ZapA, a bacterial cell division protein, poses a problem of mixed chemistry. At this site, one helix carries oily methionine, valine and leucine side chains right beside aspartate and glutamate, and nearby strands add more acids. A binder has to cover the greasy parts without stranding a charge away from water or a partner.

The target, from Betaproteobacteria: MKNLDITIMGRDFRIACPEQEEASLMMAVDLLDGRIESIKRDGKVVGADRIAIMAALNIAHEMLSMKMSGTDVGMTEFRQRLLHMQEVIDQAMLEQNRLF

The starting antibody Fv: VH: QVQLQQSDAELVKPGASVKISCKASGYDFTSRKMHWAKQKPEQGLEWIGYIDPKKGTTKYNEKFKGKATLTADKSSSTAYMQLNSLTSEDSAVYFCKRPLLYHWGQGTTLTVSS VL: DIQMTQSPASLSVSVGETVTITCRASENIKNLLAWYQQKQGKSPQLLVYAASNLADGVPSRFSGSGSGTQYSLKINSLQSEDFGSYYCQHLLSTPLTFGGGTRLEIK

Binder residues carry H: or L: for the heavy or light chain, and target residues have no prefix. Numbering runs sequentially along each chain. Every structure and binding effect described here is a computational prediction, not a measurement.

## H:Tyr27 and L:Tyr49

Q: This variant changes H:Tyr27 to His and L:Tyr49 to Met. The first tyrosine grazes Glu37, and the second rests against Leu31. Would it bind less well than the starting design?

A: No, it is predicted to bind about as well. L:Met49 reaches Met27, Asp30 and Leu31, while H:His27 and H:Val2 lose touch with Glu37. Gains and losses may cancel, and neither mutation is kept.

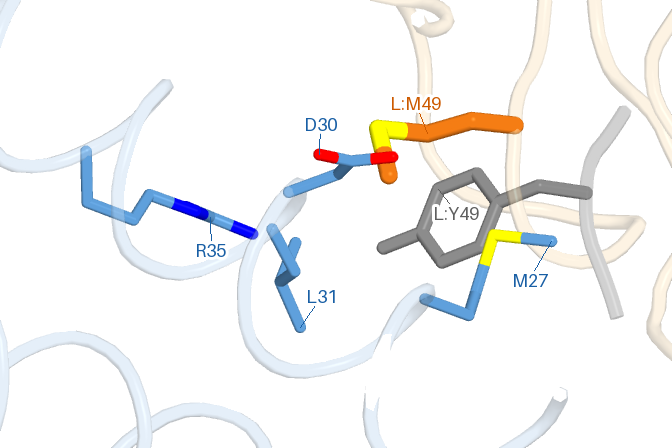
L:Tyr49 to Met beside Met27, Asp30, Leu31 and Arg35, with the old side chain gray, the new one orange and target residues blue. The close-ups each come from a single predicted structure, whose polar contacts are dashed; the text follows the consensus of the predictions, so the two can differ.

## H:Arg98 and H:Tyr102

Q: In CDR-H3, H:Arg98 forms a salt bridge with Glu37. H:Tyr102 lies against Asp33 and Glu37 and hydrogen bonds to the Gly34 backbone. What's the verdict on H:Arg98 to His with H:Tyr102 to Lys?

A: Unfavourable, with weaker predicted binding and no reliable bound structure. Histidine is shorter than arginine and mostly uncharged, and lysine lacks a flat ring, so either mutation could be responsible.

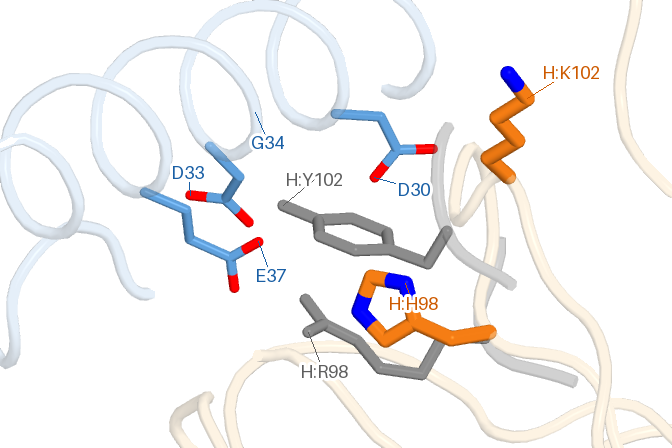
H:Arg98 to His and H:Tyr102 to Lys, overlaid on the earlier pose near Asp33, Gly34 and Glu37.

## H:Arg32 and H:Pro99

Q: H:Arg32 pairs with Asp33 and hydrogen bonds to the Thr7 backbone, while H:Pro99 touches Asp30. How do H:Arg32 to Tyr and H:Pro99 to Gln affect affinity?

A: There is no discernible effect on computed affinity. H:Tyr32 hydrogen bonds to Asp33, and H:Gln99 still touches Asp30. New contacts nearby, including a hydrogen bond from H:His103 to Glu37, may offset the lost arginine bonds. The starting design stays.

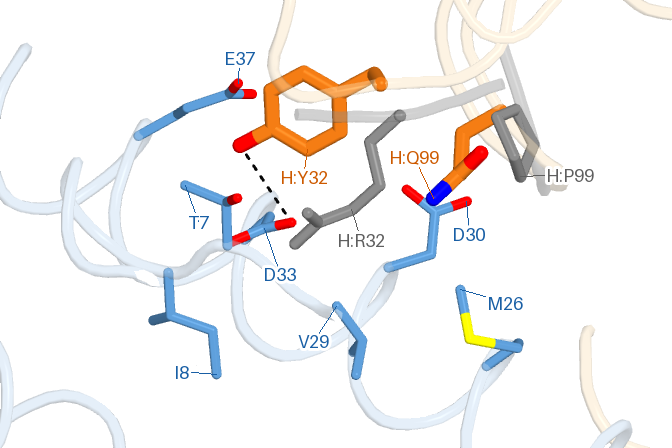
H:Arg32 to Tyr and H:Pro99 to Gln near Thr7, Asp30 and Asp33.

## H:Lys33, H:Met34 and L:Lys30

Q: H:Lys33 brushes Glu22, L:Lys30 brushes Gln20, and H:Met34 has no lasting target contact. What should we expect from H:Lys33 to Gln, H:Met34 to Leu and L:Lys30 to Asn?

A: Binding is likely impaired, and the variant cannot be placed with confidence. The faint original contacts don't explain this.

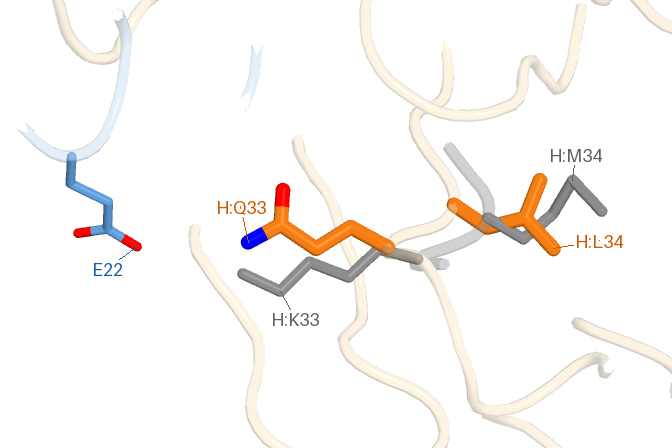
H:Lys33 to Gln and H:Met34 to Leu, shown with Glu22.

## H:Arg32, H:Tyr102 and L:Leu91

Q: H:Arg32 holds Thr7 and Asp33, H:Tyr102 meets Asp33, Gly34 and Glu37, and L:Leu91 touches Met27. Would H:Arg32 to Lys, H:Tyr102 to Arg and L:Leu91 to Pro weaken binding?

A: Yes, predicted binding is weaker, and the pose is uncertain. Lysine offers fewer hydrogen bonds than arginine, the tyrosine ring is gone, and proline may distort CDR-L3. These possibilities can't be separated here.

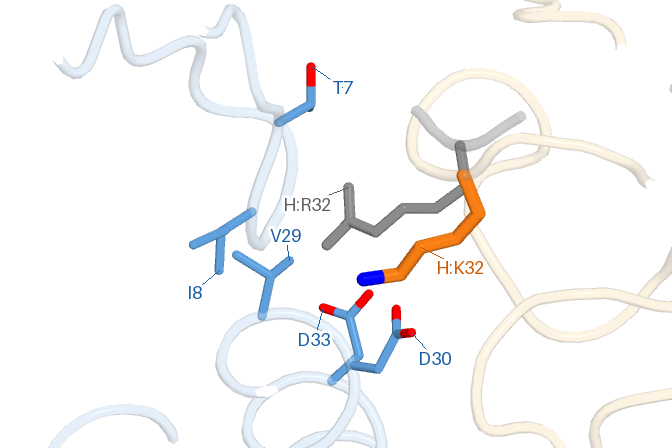
H:Arg32 to Lys, overlaid on the earlier pose near Thr7 and Asp33.

## H:Arg98, H:Tyr102 and L:Leu32

Q: H:Arg98 and H:Tyr102 both engage Glu37, while L:Leu32 covers Ala23, Ser24 and Met27. What's the verdict on H:Arg98 to Ala, H:Tyr102 to Lys and L:Leu32 to Phe?

A: Unfavourable: modelled binding weakens, with no dependable pose. Alanine cannot form the salt bridge, but losing the tyrosine or crowding the helix with phenylalanine could matter too.

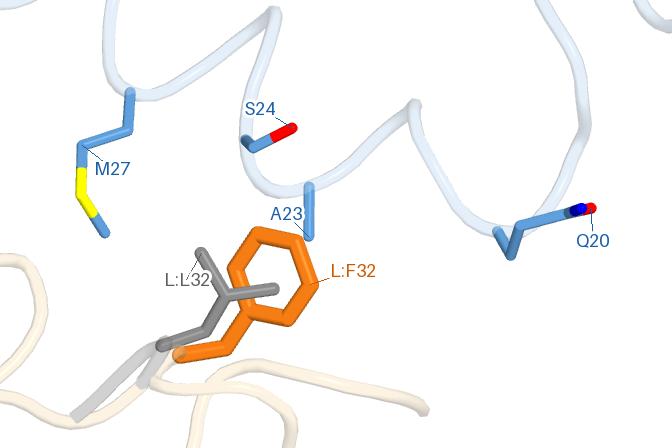
L:Leu32 to Phe, overlaid on the earlier pose near Ala23, Ser24 and Met27.

## H:Lys33 and H:Tyr102

Q: H:Lys33 only skims Glu22, whereas H:Tyr102 sits against the helix and bonds to Gly34. What do H:Lys33 to Gly and H:Tyr102 to Phe do to affinity?

A: Predicted affinity decreases, and the new contacts are unclear. Phenylalanine keeps the ring but drops the hydroxyl, which may cost a hydrogen bond. Equally, glycine may loosen CDR-H1.

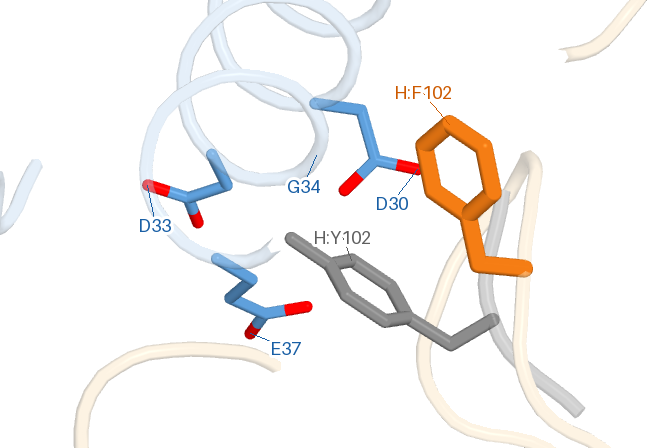
H:Tyr102 to Phe near Asp33, Gly34 and Glu37.

## H:Arg32 and H:Leu101

Q: H:Arg32 links Thr7 and Asp33, and H:Leu101 nestles against Asp30 and Leu31. What is the expected result of H:Arg32 to Ile with H:Leu101 to Ile?

A: Binding is likely worse, with no trustworthy structure to inspect. Unlike arginine or tyrosine, the isoleucine side chain cannot bond to Asp33. Its branching near the backbone might also fit CDR-H3 poorly.

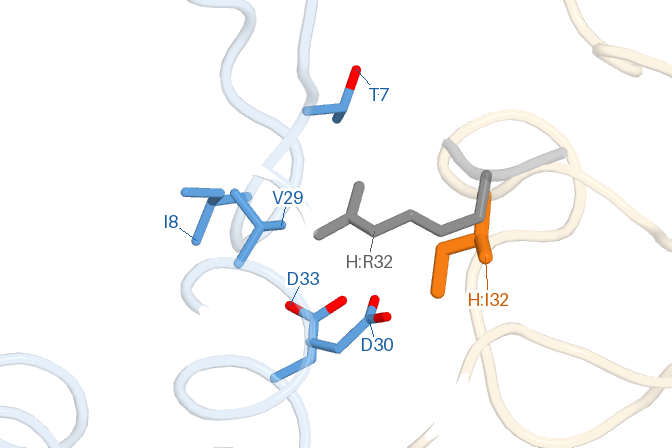
H:Arg32 to Ile, overlaid on the earlier pose near Thr7 and Asp33.

## H:Leu100

Q: H:Leu100 presses against Met27 and Asp30. Would the H:Leu100 to Asn variant bind less well than the best design so far?

A: Yes, it is predicted to bind less well, and no clear pose emerges. Asparagine is close to leucine in size but polar, so this lone mutation suggests that the position needs a hydrophobic side chain.

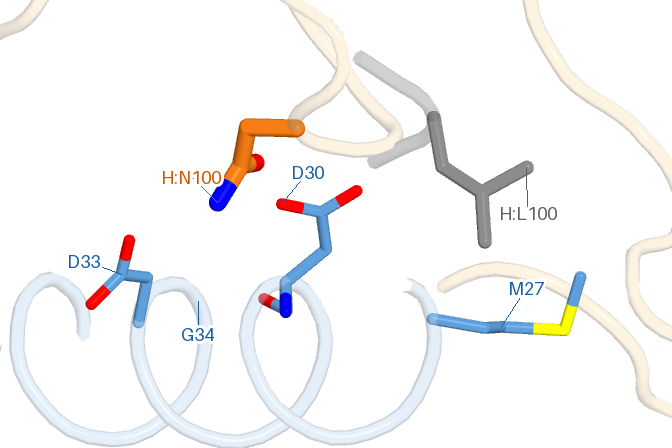
H:Leu100 to Asn, overlaid on the earlier pose near Met27 and Asp30.

## H:Arg32, L:Lys30 and L:Asn53

Q: H:Arg32 bonds to Thr7 and Asp33, L:Lys30 just reaches Gln20, and L:Asn53 leans on Met66. What's the verdict on H:Arg32 to His, L:Lys30 to Asp and L:Asn53 to Met?

A: Unfavourable, with weaker computed binding and an unresolved pose. Histidine may fall short of Asp33, or the added negative charge may suit this acidic site poorly.

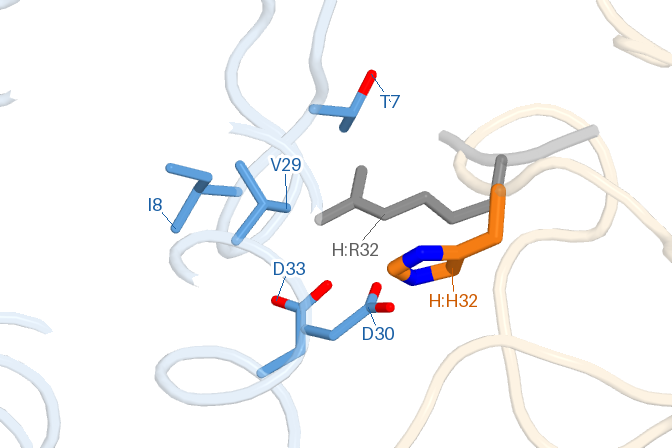
H:Arg32 to His near Thr7, Asp30 and Asp33.

## H:Gly26

Q: H:Gly26, in CDR-H1, makes glancing contact with Glu37. How does H:Gly26 to Ala affect affinity?

A: Predicted affinity is about the same. Alanine touches Glu37 just as lightly, so a methyl group at this edge seems to matter little. The starting design remains the best design so far.

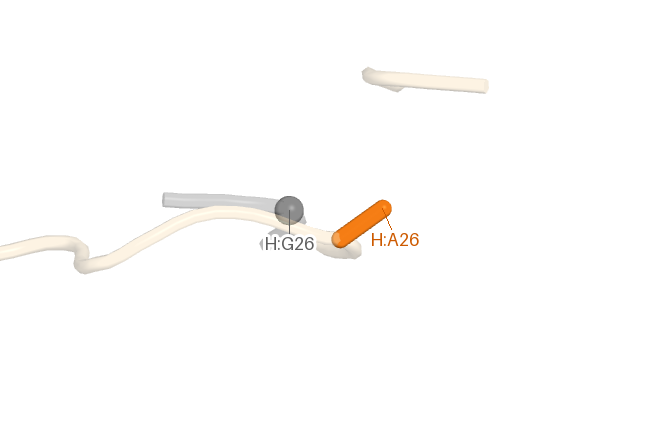
H:Gly26 to Ala, with no target residue close enough to draw.

## H:Lys33, H:Pro99 and H:Leu100

Q: H:Lys33 grazes Glu22, H:Pro99 touches Asp30, and H:Leu100 touches Met27 and Asp30. What should we expect from H:Lys33 to Gln, H:Pro99 to Phe and H:Leu100 to Met?

A: Binding is likely much improved, and all three mutations are carried forward. H:Phe99 spreads across Met26, Val29 and Asp30. H:Met100 meets Met26, and its backbone hydrogen bonds to Asp30. H:Gln33 only brushes Met26. Nearby, H:Tyr102 gains contact with Asp30, and H:His103 hydrogen bonds to Glu37.

CDR-H3 plausibly benefits from covering more oily surface while giving Asp30 a polar partner, although no single mutation can claim the gain.

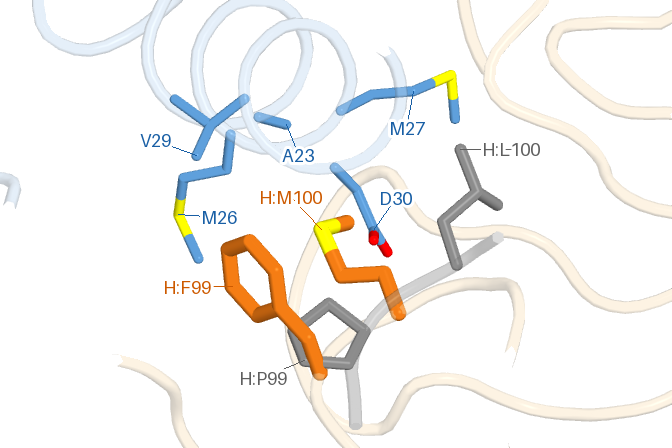
H:Pro99 to Phe and H:Leu100 to Met near Met26, Met27, Val29 and Asp30.

## H:Arg98

Q: In the best design so far, H:Arg98 forms salt bridges with Asp33 and Glu37. Would H:Arg98 to Lys weaken binding?

A: No, predicted binding improves, and the mutation is kept. Lysine bridges the same acids, and H:His103 now also rests against Glu37. The slimmer cation may let its neighbours settle closer, though the contacts change too little to be sure.

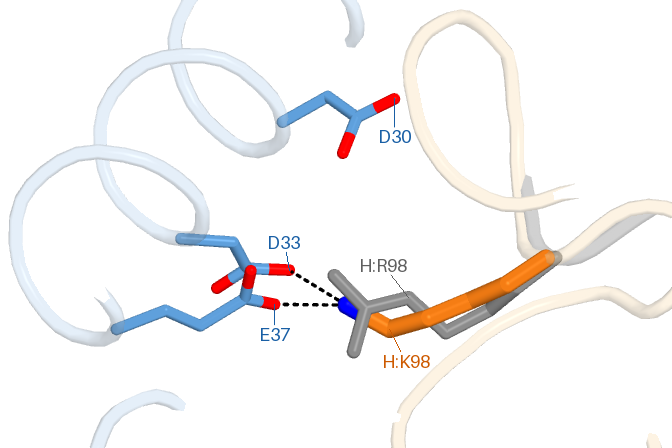
H:Arg98 to Lys near Asp30, Asp33 and Glu37.

## L:Leu33

Q: L:Leu33, in CDR-L1, has no consistent contact with the target. What's the verdict on L:Leu33 to Asn?

A: Neutral. Modelled binding is essentially unchanged. Asparagine only skims Met27, probably too lightly to matter, and this variant is set aside.

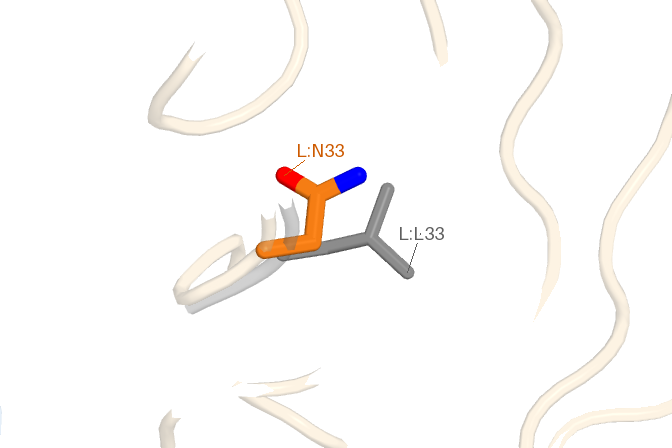
L:Leu33 to Asn, with no target residue near enough to show.

## L:Leu33 and L:Tyr49

Q: L:Leu33 stays largely clear of the target, while the framework residue L:Tyr49 rests on Leu31. How does L:Leu33 to Asn together with L:Tyr49 to Gly affect affinity?

A: Predicted affinity increases, and both mutations are kept. L:Gly49 makes no lasting contact and L:Asn33 only skims Met27, but H:Met100, H:Leu101 and L:Ala50 all close in on that methionine.

Since the asparagine alone is neutral, glycine appears to make the difference, at least in its company. Removing the ring may let the helix seat more snugly, which the still bulky methionine tried earlier might not allow.

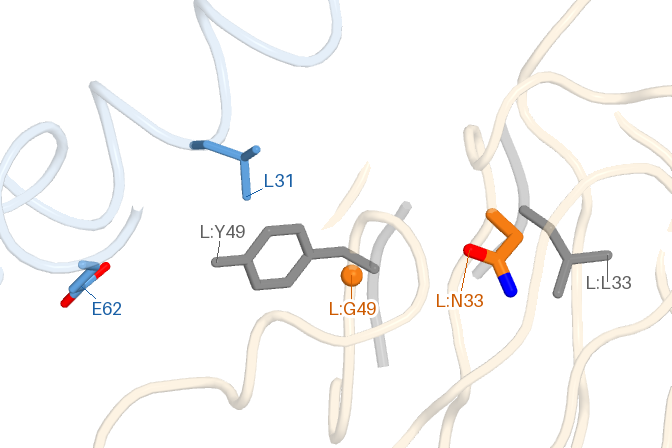
L:Tyr49 to Gly and L:Leu33 to Asn, shown with Leu31 and Glu62.

## What this target wants

The overall best design carries H:Gln33, H:Lys98, H:Phe99, H:Met100, L:Asn33 and L:Gly49. It is predicted to bind far better than the start, with a confidently modelled interface.

Its sequence: VH: QVQLQQSDAELVKPGASVKISCKASGYDFTSRQMHWAKQKPEQGLEWIGYIDPKKGTTKYNEKFKGKATLTADKSSSTAYMQLNSLTSEDSAVYFCKKFMLYHWGQGTTLTVSS VL: DIQMTQSPASLSVSVGETVTITCRASENIKNLNAWYQQKQGKSPQLLVGAASNLADGVPSRFSGSGSGTQYSLKINSLQSEDFGSYYCQHLLSTPLTFGGGTRLEIK

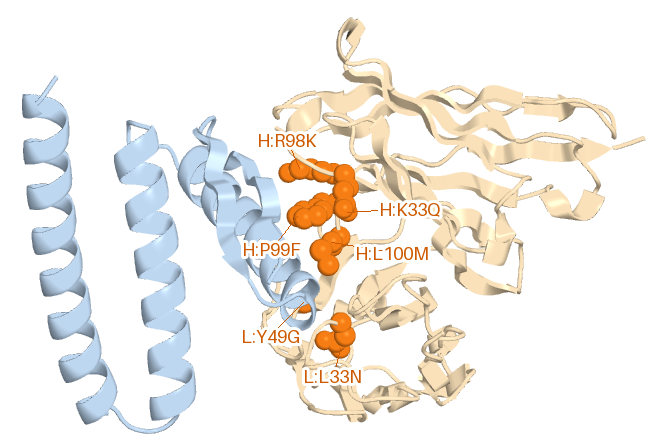
The final complex, with the target pale blue, the binder pale orange and side chains that differ from the start as orange spheres.

The predictions favor hydrophobic cover for Met26, Met27, Val29 and Leu31. An aromatic H:Phe99, a flexible H:Met100 and H:Leu101 supply it, helped around Met27 by L:Leu32, L:Ala50 and L:Leu91. Leaving room at L:49 appears to help this packing.

They also favor partners for the surrounding acids. The CDR-H3 backbone bonds to Asp30, H:Lys98 bridges Asp33 and Glu37, and H:His103 bonds to Glu37. H:32 seems to need a long hydrogen bond donor for Asp33, such as arginine or tyrosine. H:Lys54 and H:Lys55 pair with Asp12 and Asp5, although no variant tests them.

The clearest thing to avoid is a small polar side chain at H:100. The predictions also lean toward keeping a positive charge at H:98 and tyrosine at H:102: every variant that gives up either fares worse, though always alongside other mutations.